# Shaping a minibinder against a YceI family protein

A tryptophan stands out at this site on a YceI family protein from a Campylobacteraceae bacterium. It lies in a loop rich in alanine and valine, and histidine, leucine and phenylalanine side chains add to the surface. All structures and binding effects here are computed, not measured.

Target sequence: MKYLITLMLLCVTLPATEIPLTPQNTEVTFKVRHLFISTVKGRFTRLHGRCDIEKERLKMLFGSVEVASITTGSEKRDTHLVSEAFFDAARYPRMSLQLKSVDGDRAVAALTIRQTTHDLPLKIDKQAGTILLTGKISRKAYGLVWGKAVEATGAVVGDTVRIAISITPGVGGD

Starting binder: MNAEIQKIREIFFQSPESGRHFDRFYKKFMRENGNEEFRAMSEEDQAIKFLRGLKADMEAEAAQ

Computed backbone of the complex, before any changes:
């Protein structure tokens, strides 16, 4: 009895802490080059998901953002982004990310935008109770194009989109 | 200004500075290129030609 209980305790791994992702504890942002030398910053204000953290290490992450919650600081741009000409939020209301693997400060996740899924290499940084995931995508690889004139010239908006996901598990209180 | 070019201005050139740059270059561009051949182009081809010119103008100004 004693030895069986002791052996079971030695074989028991501590459970991961499951953290719901909320707008209070999670920020999803992106940056893209604009007008040759400028940067457009954007974020999604409505999101859902969960992650598992064990001994301060990210073990699992699944999350989605509501496309209609996008804000870039311009109402006209945001209206175009959600339209069928770009994200097509009526047909594809959410984008999702699923963590596939973690190795040290590197991860790979499956990112789904519209009907396209690609592996996304991510860097993991930890600071002051915050987990920061960063990576970059080609928007054209997801079919995210502004139209022939903009894409043929490359004058207005870059192809590389830098993304950041910030999770602070202690935010939101009890 | 054709509808395609106007949409590009509204979406991407919203700051006072970028809007002024766009409008200044548009006036110059139309003086130099706004001939019968240009007007016969589709609105999309007009926009491509304009944006190529704008890109070159912006690159030249950044190099100064």
């Amino acid at each position: 009895m004693k030895y069986l209980i002791t052996l079971m305790l030695l074989c028991v791994t501590l459970p991961a802490t499951e953290i719901p992702l909320t707008p209070q504890n999670t920020e999803v942002t992106f940056k893209v080059r604009h007008l040759f030398i400028s940067t457009v910053k954007g974020r999604f204000t409505r999101l859902h998901g969960r992650c598992d953290i064990e001994k301060e290490r990210l073990k699992m992450l699944f999350g989605s953002v509501e496309v209609a919650s996008i804000t870039t600081g311009s109402e006209k741009r945001d209206t175009h982004l959600v339209s069928e000409a770009f994200f097509d939020a009526a047909r594809y209301p959410r984008m999702s990310l699923q963590l596939k693997s973690v190795d040290g400060d590197r991860a790979v996740a499956a990112l789904t935008i519209r009907q396209t899924t690609h592996d996304l290499p991510l860097k993991i940084d930890k600071q002051a109770g915050t987990i920061l995931l960063t990576g970059k995508i080609s928007r054209k690889a997801y079919g995210l194009v502004w139209g022939k004139a903009v894409e043929a010239t490359g004058a207005v908006v870059g192809d590389t989109v830098r993304i950041a996901i910030s999770i602070t598990p202690g935010v939101g209180g009890d | 200004m054709n509808a395609e070019i106007q949409k590009i201005r509204e979406i991407f050139f919203q700051s006072p500075e970028s809007g002024r740059h766009f409008d200044r270059f548009y006036k110059k561009f139309m003086r130099e290129n706004g001939n019968e051949e240009f007007r016969a182009m589709s609105e999309e081809d007009q926009a491509i030609k304009f944006l190529r010119g704008l890109k070159a103008d912006m690159e030249a100004e950044a190099a100064q």

The 64-residue binder meets the target through helix 1, the following loop and helix 4. Each design is built on the running best, initially this sequence, and compared with it.

## Glu10 to Asp

In the Glu10 to Asp variant, the predicted interaction with the target is preserved. Both acids, on helix 1, only graze the target's Lys76, so shortening the side chain appears to cost little. Glu10 stays.

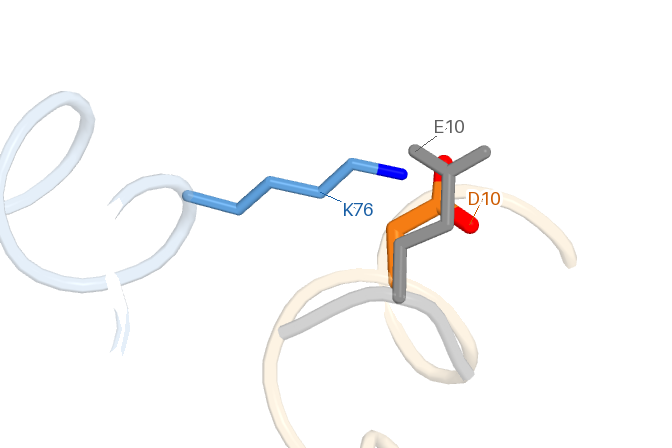
Glu10 to Asp beside Lys76, with the old side chain gray, the new one orange and target residues blue. These views use one predicted model apiece and draw its polar contacts as dashes; some don't hold up in repeat predictions, and the text doesn't count them.

## Met58 to Val

Met58 to Val neither helps nor hurts modelled binding. On helix 4, methionine rests against the target's Leu35, while valine meets neighboring Phe36 instead. One nonpolar contact seems to replace another, and Met58 remains.

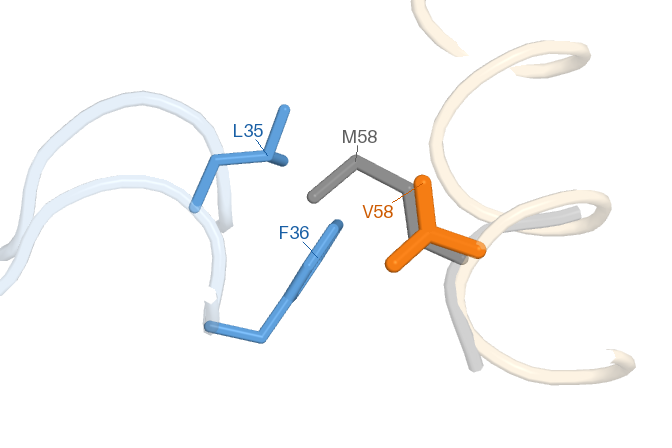
Met58 to Val with the target's Leu35 and Phe36.

## Arg52 to Lys

Under Arg52 to Lys, predicted affinity holds steady. This helix 4 position keeps its charge and its marginal contact with the target's Thr153. The binder's Phe12 and Ile48 pick up the target's Val150 and Ala152, respectively, without evident benefit. Arg52 is retained.

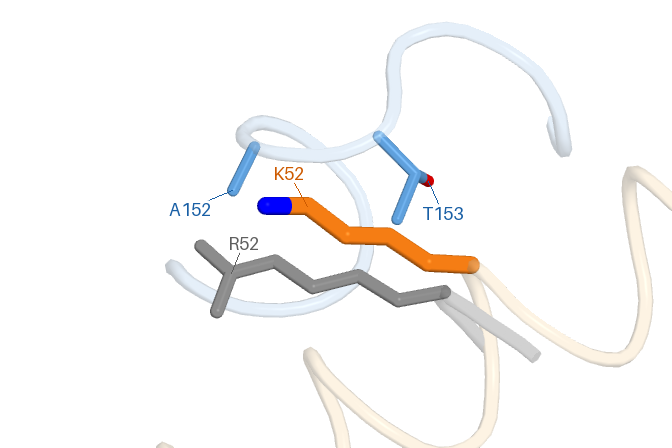
Arg52 to Lys with the target's Ala152 and Thr153.

## Phe12 to Leu

With Phe12 changed to Leu, the computed interaction is maintained. Leucine keeps this helix 1 position's backbone hydrogen bond to the target's His34, still nestles against Trp146, Val156 and Val157, and adds Val150. Hydrophobic bulk seems sufficient here, even without a ring. Phe12 stays.

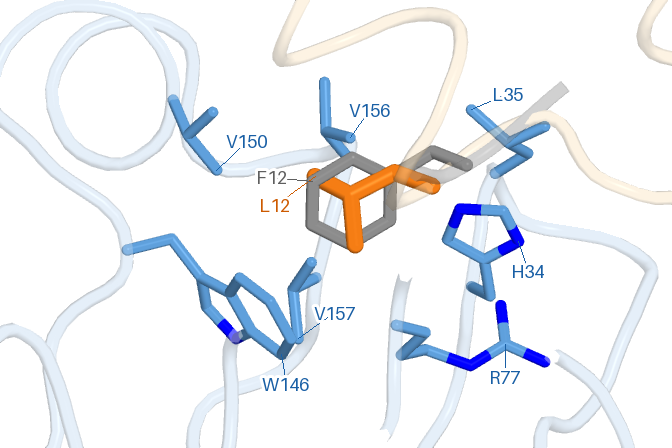
Phe12 to Leu among target residues including His34, Trp146, Val150, Val156 and Val157.

## Glu44 to Tyr, Ala47 to Tyr, Ile48 to Tyr and Arg52 to Gln

Together, these helix 4 mutations hurt predicted binding. Beforehand, Glu44 lies against the target's Lys148 and Ile48 against Ala149, while Ala47 and Arg52 skim Ala149 and Thr153. The variant cannot be placed reliably. Three tyrosines may crowd the target loop, but no single mutation can be blamed, and all are discarded.

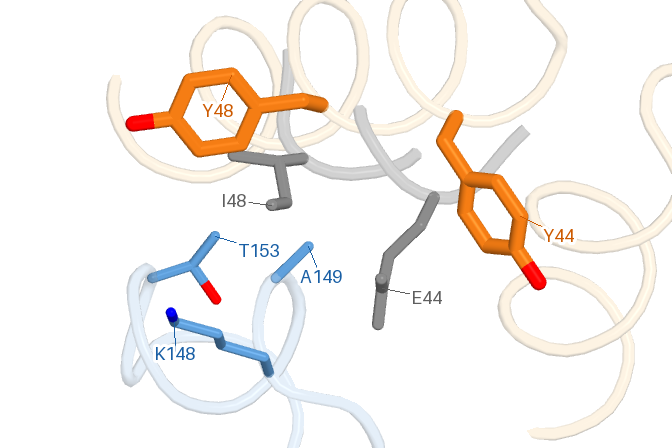
Ile48 to Tyr and Glu44 to Tyr with the target's Lys148, Ala149 and Thr153.

## Leu51 to Val

Under Leu51 to Val, expected affinity goes up. Leucine on helix 4 touches the target's Ala149, Val150, Thr153 and Val156; valine keeps Ala149 and Val156. Meanwhile, the binder's Phe12, Ile48 and Lys55 gain the target's Val150, Lys148 and Thr153, respectively. A smaller side chain may let its neighbors settle closer. Val51 enters the running best.

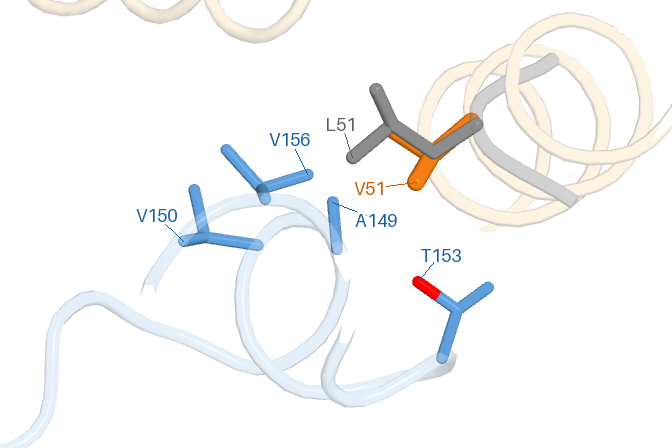
Leu51 to Val with the target's Ala149, Val150, Thr153 and Val156.

## Phe13 to Thr

In the Phe13 to Thr variant, the predicted interaction is weakened. In the running best, this loop phenylalanine leans on the target's Phe36. Threonine instead forms a hydrogen bond to the target's Lys76, and the binder shifts. Its Ile8 loses the target's Val150, and its Ile11 trades Arg77 and His80 for His34, Val150 and Val156. The ring may help hold the binder in position, and it stays.

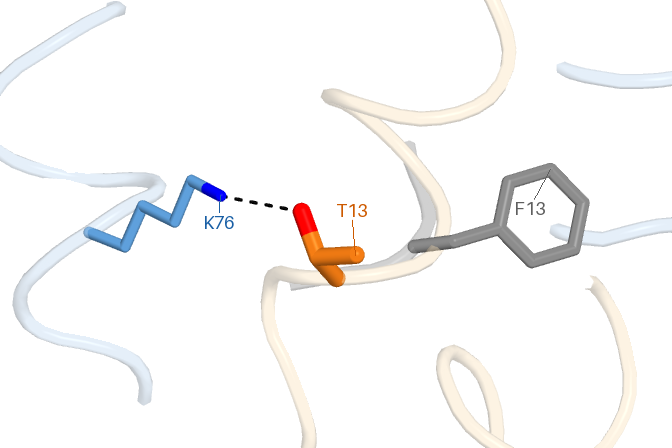
Phe13 to Thr near the target's Lys76, with the old binder laid onto the new pose.

## Lys7 to Phe

Lys7 to Phe helps computed binding. Lysine on helix 1 hardly reaches the target's His80, whereas phenylalanine lies against both His80 and Trp146. The binder's Ile11 moves from His80 to the target's Lys76. A flat ring plausibly suits these aromatic partners better than a flexible, charged chain. Phe7 is carried forward.

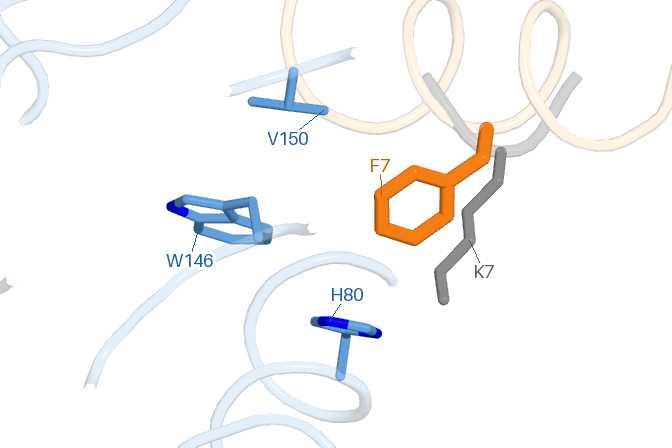
Lys7 to Phe with the target's His80, Trp146 and Val150.

## Phe7 to Ile

Under Phe7 to Ile, predicted affinity drops sharply. Where the ring met the target's His80 and Trp146, there is now no dependable binding arrangement to inspect. Isoleucine is also hydrophobic, so the ring's shape or reach probably matters. Phe7 remains.

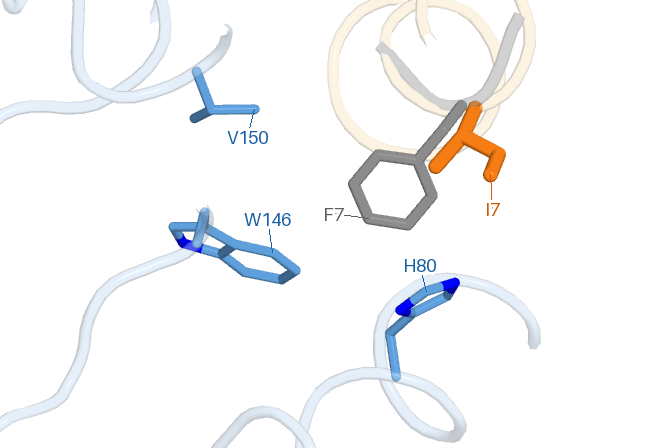
Phe7 to Ile with the target's His80, Trp146 and Val150.

## Arg52 to Ala

In the Arg52 to Ala variant, the modelled interaction is preserved. Arginine now rests against the target's Thr153, which alanine only brushes. As with lysine earlier, the result suggests that this contact contributes little. Arg52 stays.

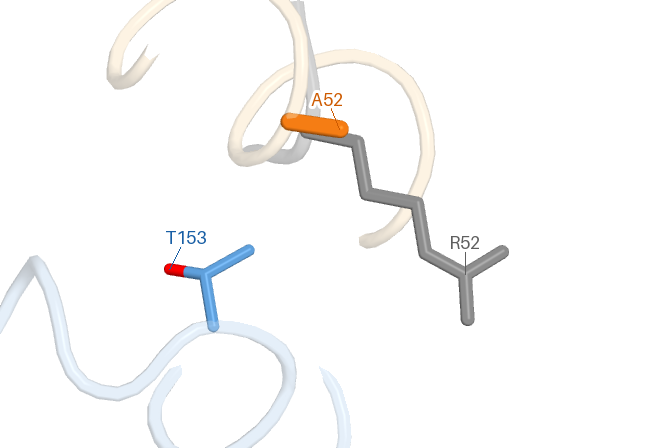
Arg52 to Ala beside the target's Thr153.

## Phe13 to Lys

Phe13 to Lys badly hurts predicted binding. The ring now sits against the target's Leu35 and Ile37, while the lysine variant has no trustworthy placement. Taken with the threonine result, this suggests that polar side chains are a poor match for this oily patch. Phe13 is kept.

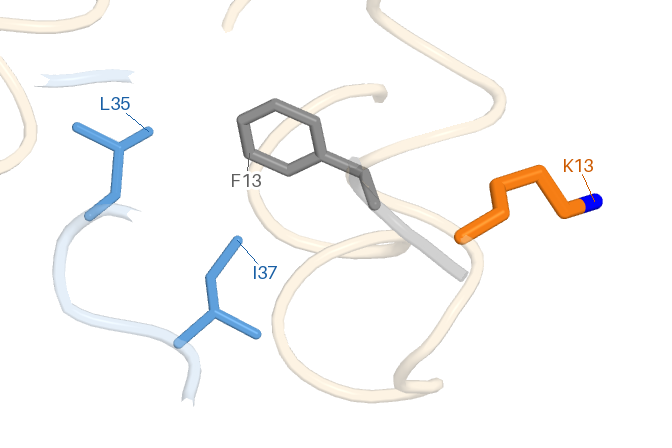
Phe13 to Lys near the target's Leu35 and Ile37, with the variant laid onto the earlier design's pose.

## Met58 to Trp

Under Met58 to Trp, computed affinity holds steady. Methionine here touches the target's Leu35 and Phe36; tryptophan covers Phe36 and Ile37, and the binder's Lys55 also reaches Phe36. Since valine was tolerated too, this position seems to accept nonpolar side chains of very different sizes. Met58 stays.

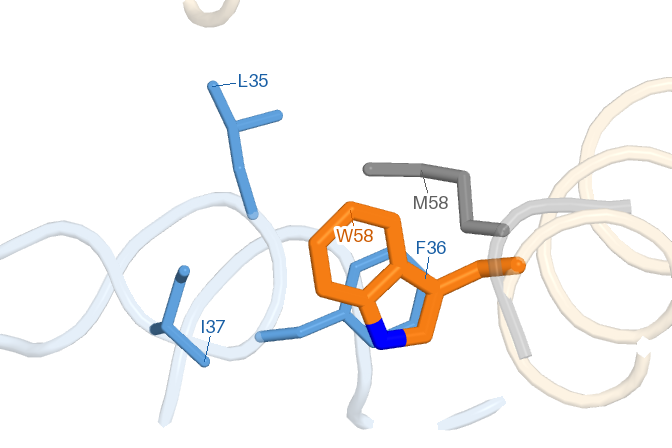
Met58 to Trp with the target's Leu35, Phe36 and Ile37.

## Glu59 to Leu

In the Glu59 to Leu variant, the predicted interaction is essentially unchanged. Either side chain on helix 4 contacts the target's Phe36, and the binder's Lys55 gains a hydrogen bond to the target's Thr153 backbone. Leucine looks the more natural partner for a ring, but the contacts do not explain why it brings no gain. Glu59 remains.

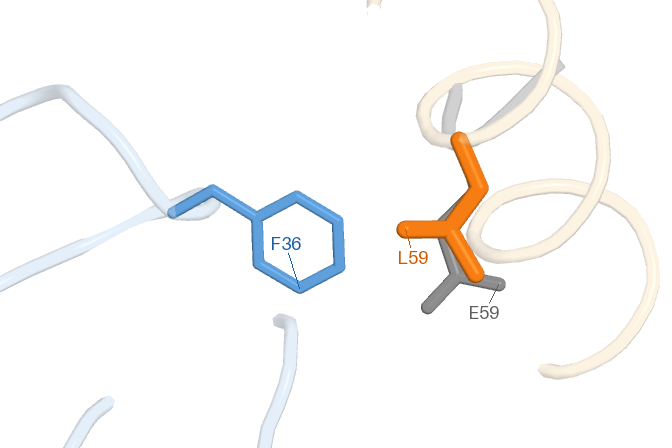
Glu59 to Leu beside the target's Phe36.

## Gln14 to Phe

Gln14 to Phe neither helps nor hurts expected binding. Glutamine in the binder's loop forms a hydrogen bond to the target's Ser74, whereas phenylalanine lies across Gly73 and Ser74. The bond may be dispensable, or the new packing may offset its loss. Gln14 stays.

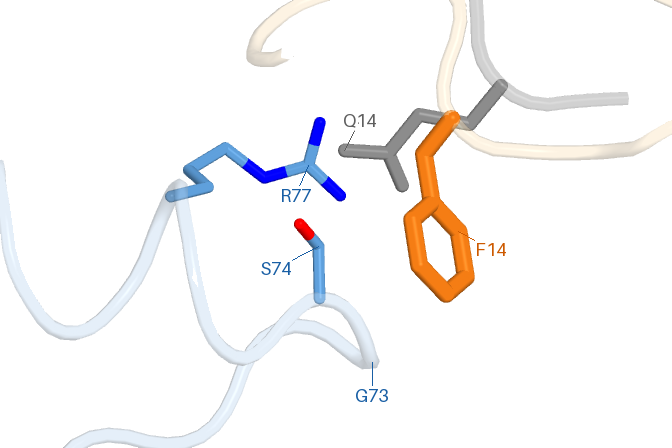
Gln14 to Phe with the target's Gly73, Ser74 and Arg77.

## Gln14 to Thr

Under Gln14 to Thr, predicted affinity goes up. Threonine also gives up the hydrogen bond, and simply tucks against the target's Ser74. A compact side chain may fit better or steady the binder's loop, though the contacts alone do not settle this. Thr14 joins the running best.

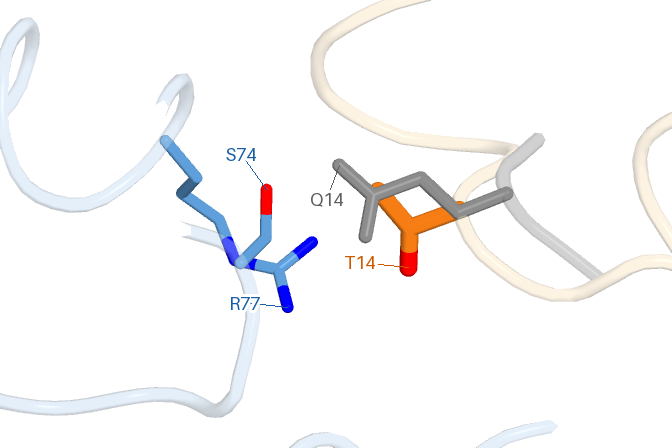
Gln14 to Thr with the target's Ser74 and Arg77.

## Lys55 to Glu

In the Lys55 to Glu variant, the computed interaction is preserved. Both side chains extend from helix 4 against the target's Thr153 and Ala155. These partners are uncharged, which may be why reversing the charge matters little. Lys55 is retained.

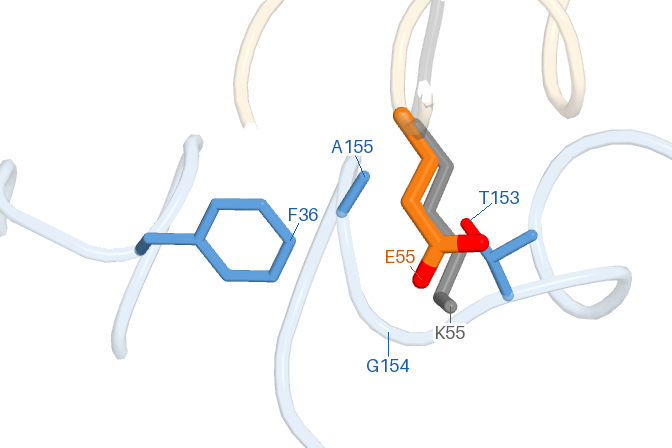
Lys55 to Glu with the target's Phe36, Thr153, Gly154 and Ala155.

## Phe7 to Met, Glu10 to Ala, Phe13 to Trp and Glu44 to Ile

This combination severely hurts modelled binding. Met7 loses the target's Trp146 and only grazes His80, and Ala10 gives up the salt bridge that Glu10 now makes with the target's Lys76. Trp13 keeps the target's Leu35 and adds His34 and Val156, while Ile44 still meets Lys148. Elsewhere, the binder's Val51 and Met58 lose the target's Ala149 and Phe36, respectively.

Removing Phe7 is a plausible cause, given the isoleucine result, but this design does not isolate it. None of the mutations is kept.

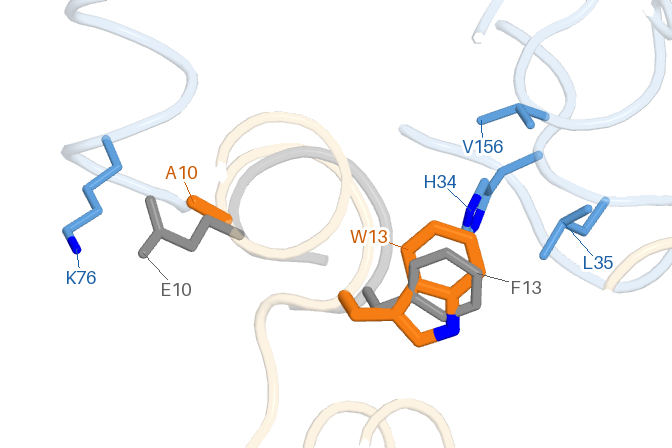
Phe13 to Trp and Glu10 to Ala with the target's His34, Leu35, Lys76 and Val156.

## Leu54 to Tyr, Lys55 to Glu, Glu59 to Trp and Ala62 to Leu

Under these helix 4 mutations, predicted affinity rises. Leu54 only skims the target's Leu35, whereas Tyr54 rests on Ala155, and Glu55 keeps lysine's contacts with Thr153 and Ala155. Trp59 and Leu62 both press against the target's Phe36, which their predecessors hardly reach in the running best.

The gain comes despite the binder's Glu10 losing its salt bridge and its Met58 losing the target's Leu35. Better burial of Phe36 may contribute, but the credit belongs to the group; Glu55 alone made no clear difference. All four are carried forward.

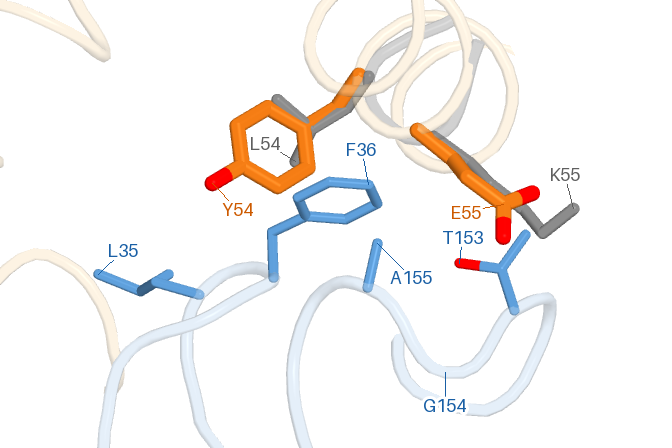
Lys55 to Glu and Leu54 to Tyr with the target's Leu35, Phe36, Thr153, Gly154 and Ala155.

## The resulting binder

The best design overall carries Phe7, Thr14, Val51, Tyr54, Glu55, Trp59 and Leu62. It is predicted to bind far better than the starting design, with a confidently modelled interface.

Final sequence: MNAEIQFIREIFFTSPESGRHFDRFYKKFMRENGNEEFRAMSEEDQAIKFVRGYEADMWAELAQ

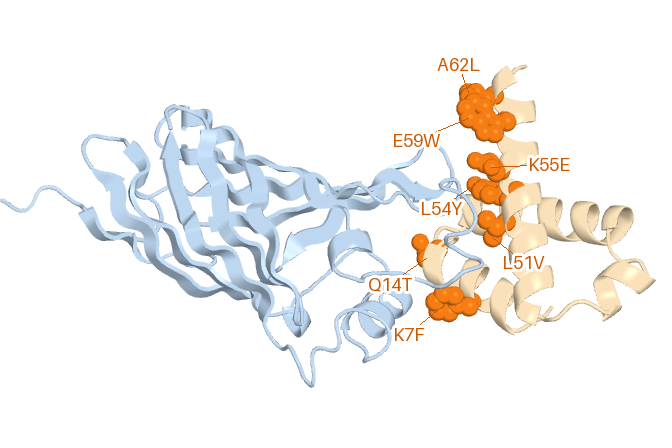
The whole final complex, with the target pale blue, the binder pale orange and side chains that differ from the start as orange spheres.

## What this target wants

The predictions favor a largely hydrophobic interface. On the binder's helix 1, they call for phenylalanine at position 7 against the target's His80 and Trp146. Ile8, Ile11 and either phenylalanine or leucine at 12 cover the target's Trp146, Val150, Val156 and Val157 between them. In the binder's loop, they favor phenylalanine at 13 beside the target's Leu35, and compact threonine at 14 beside Ser74.

On helix 4, valine is preferred to leucine at 51, facing the target's Ala149 and Val156. Tyr54, Glu55, Trp59 and Leu62 are favored as a set, with the last two joining Met58 around the target's Phe36. Positions 52, 55 and 58 tolerate the single substitutions tried.

The predictions argue against giving up the ring at binder position 7 or placing threonine or lysine at 13. Less certainly, they also discourage clustering tyrosines at 44, 47 and 48, opposite the target's Lys148 and Ala149.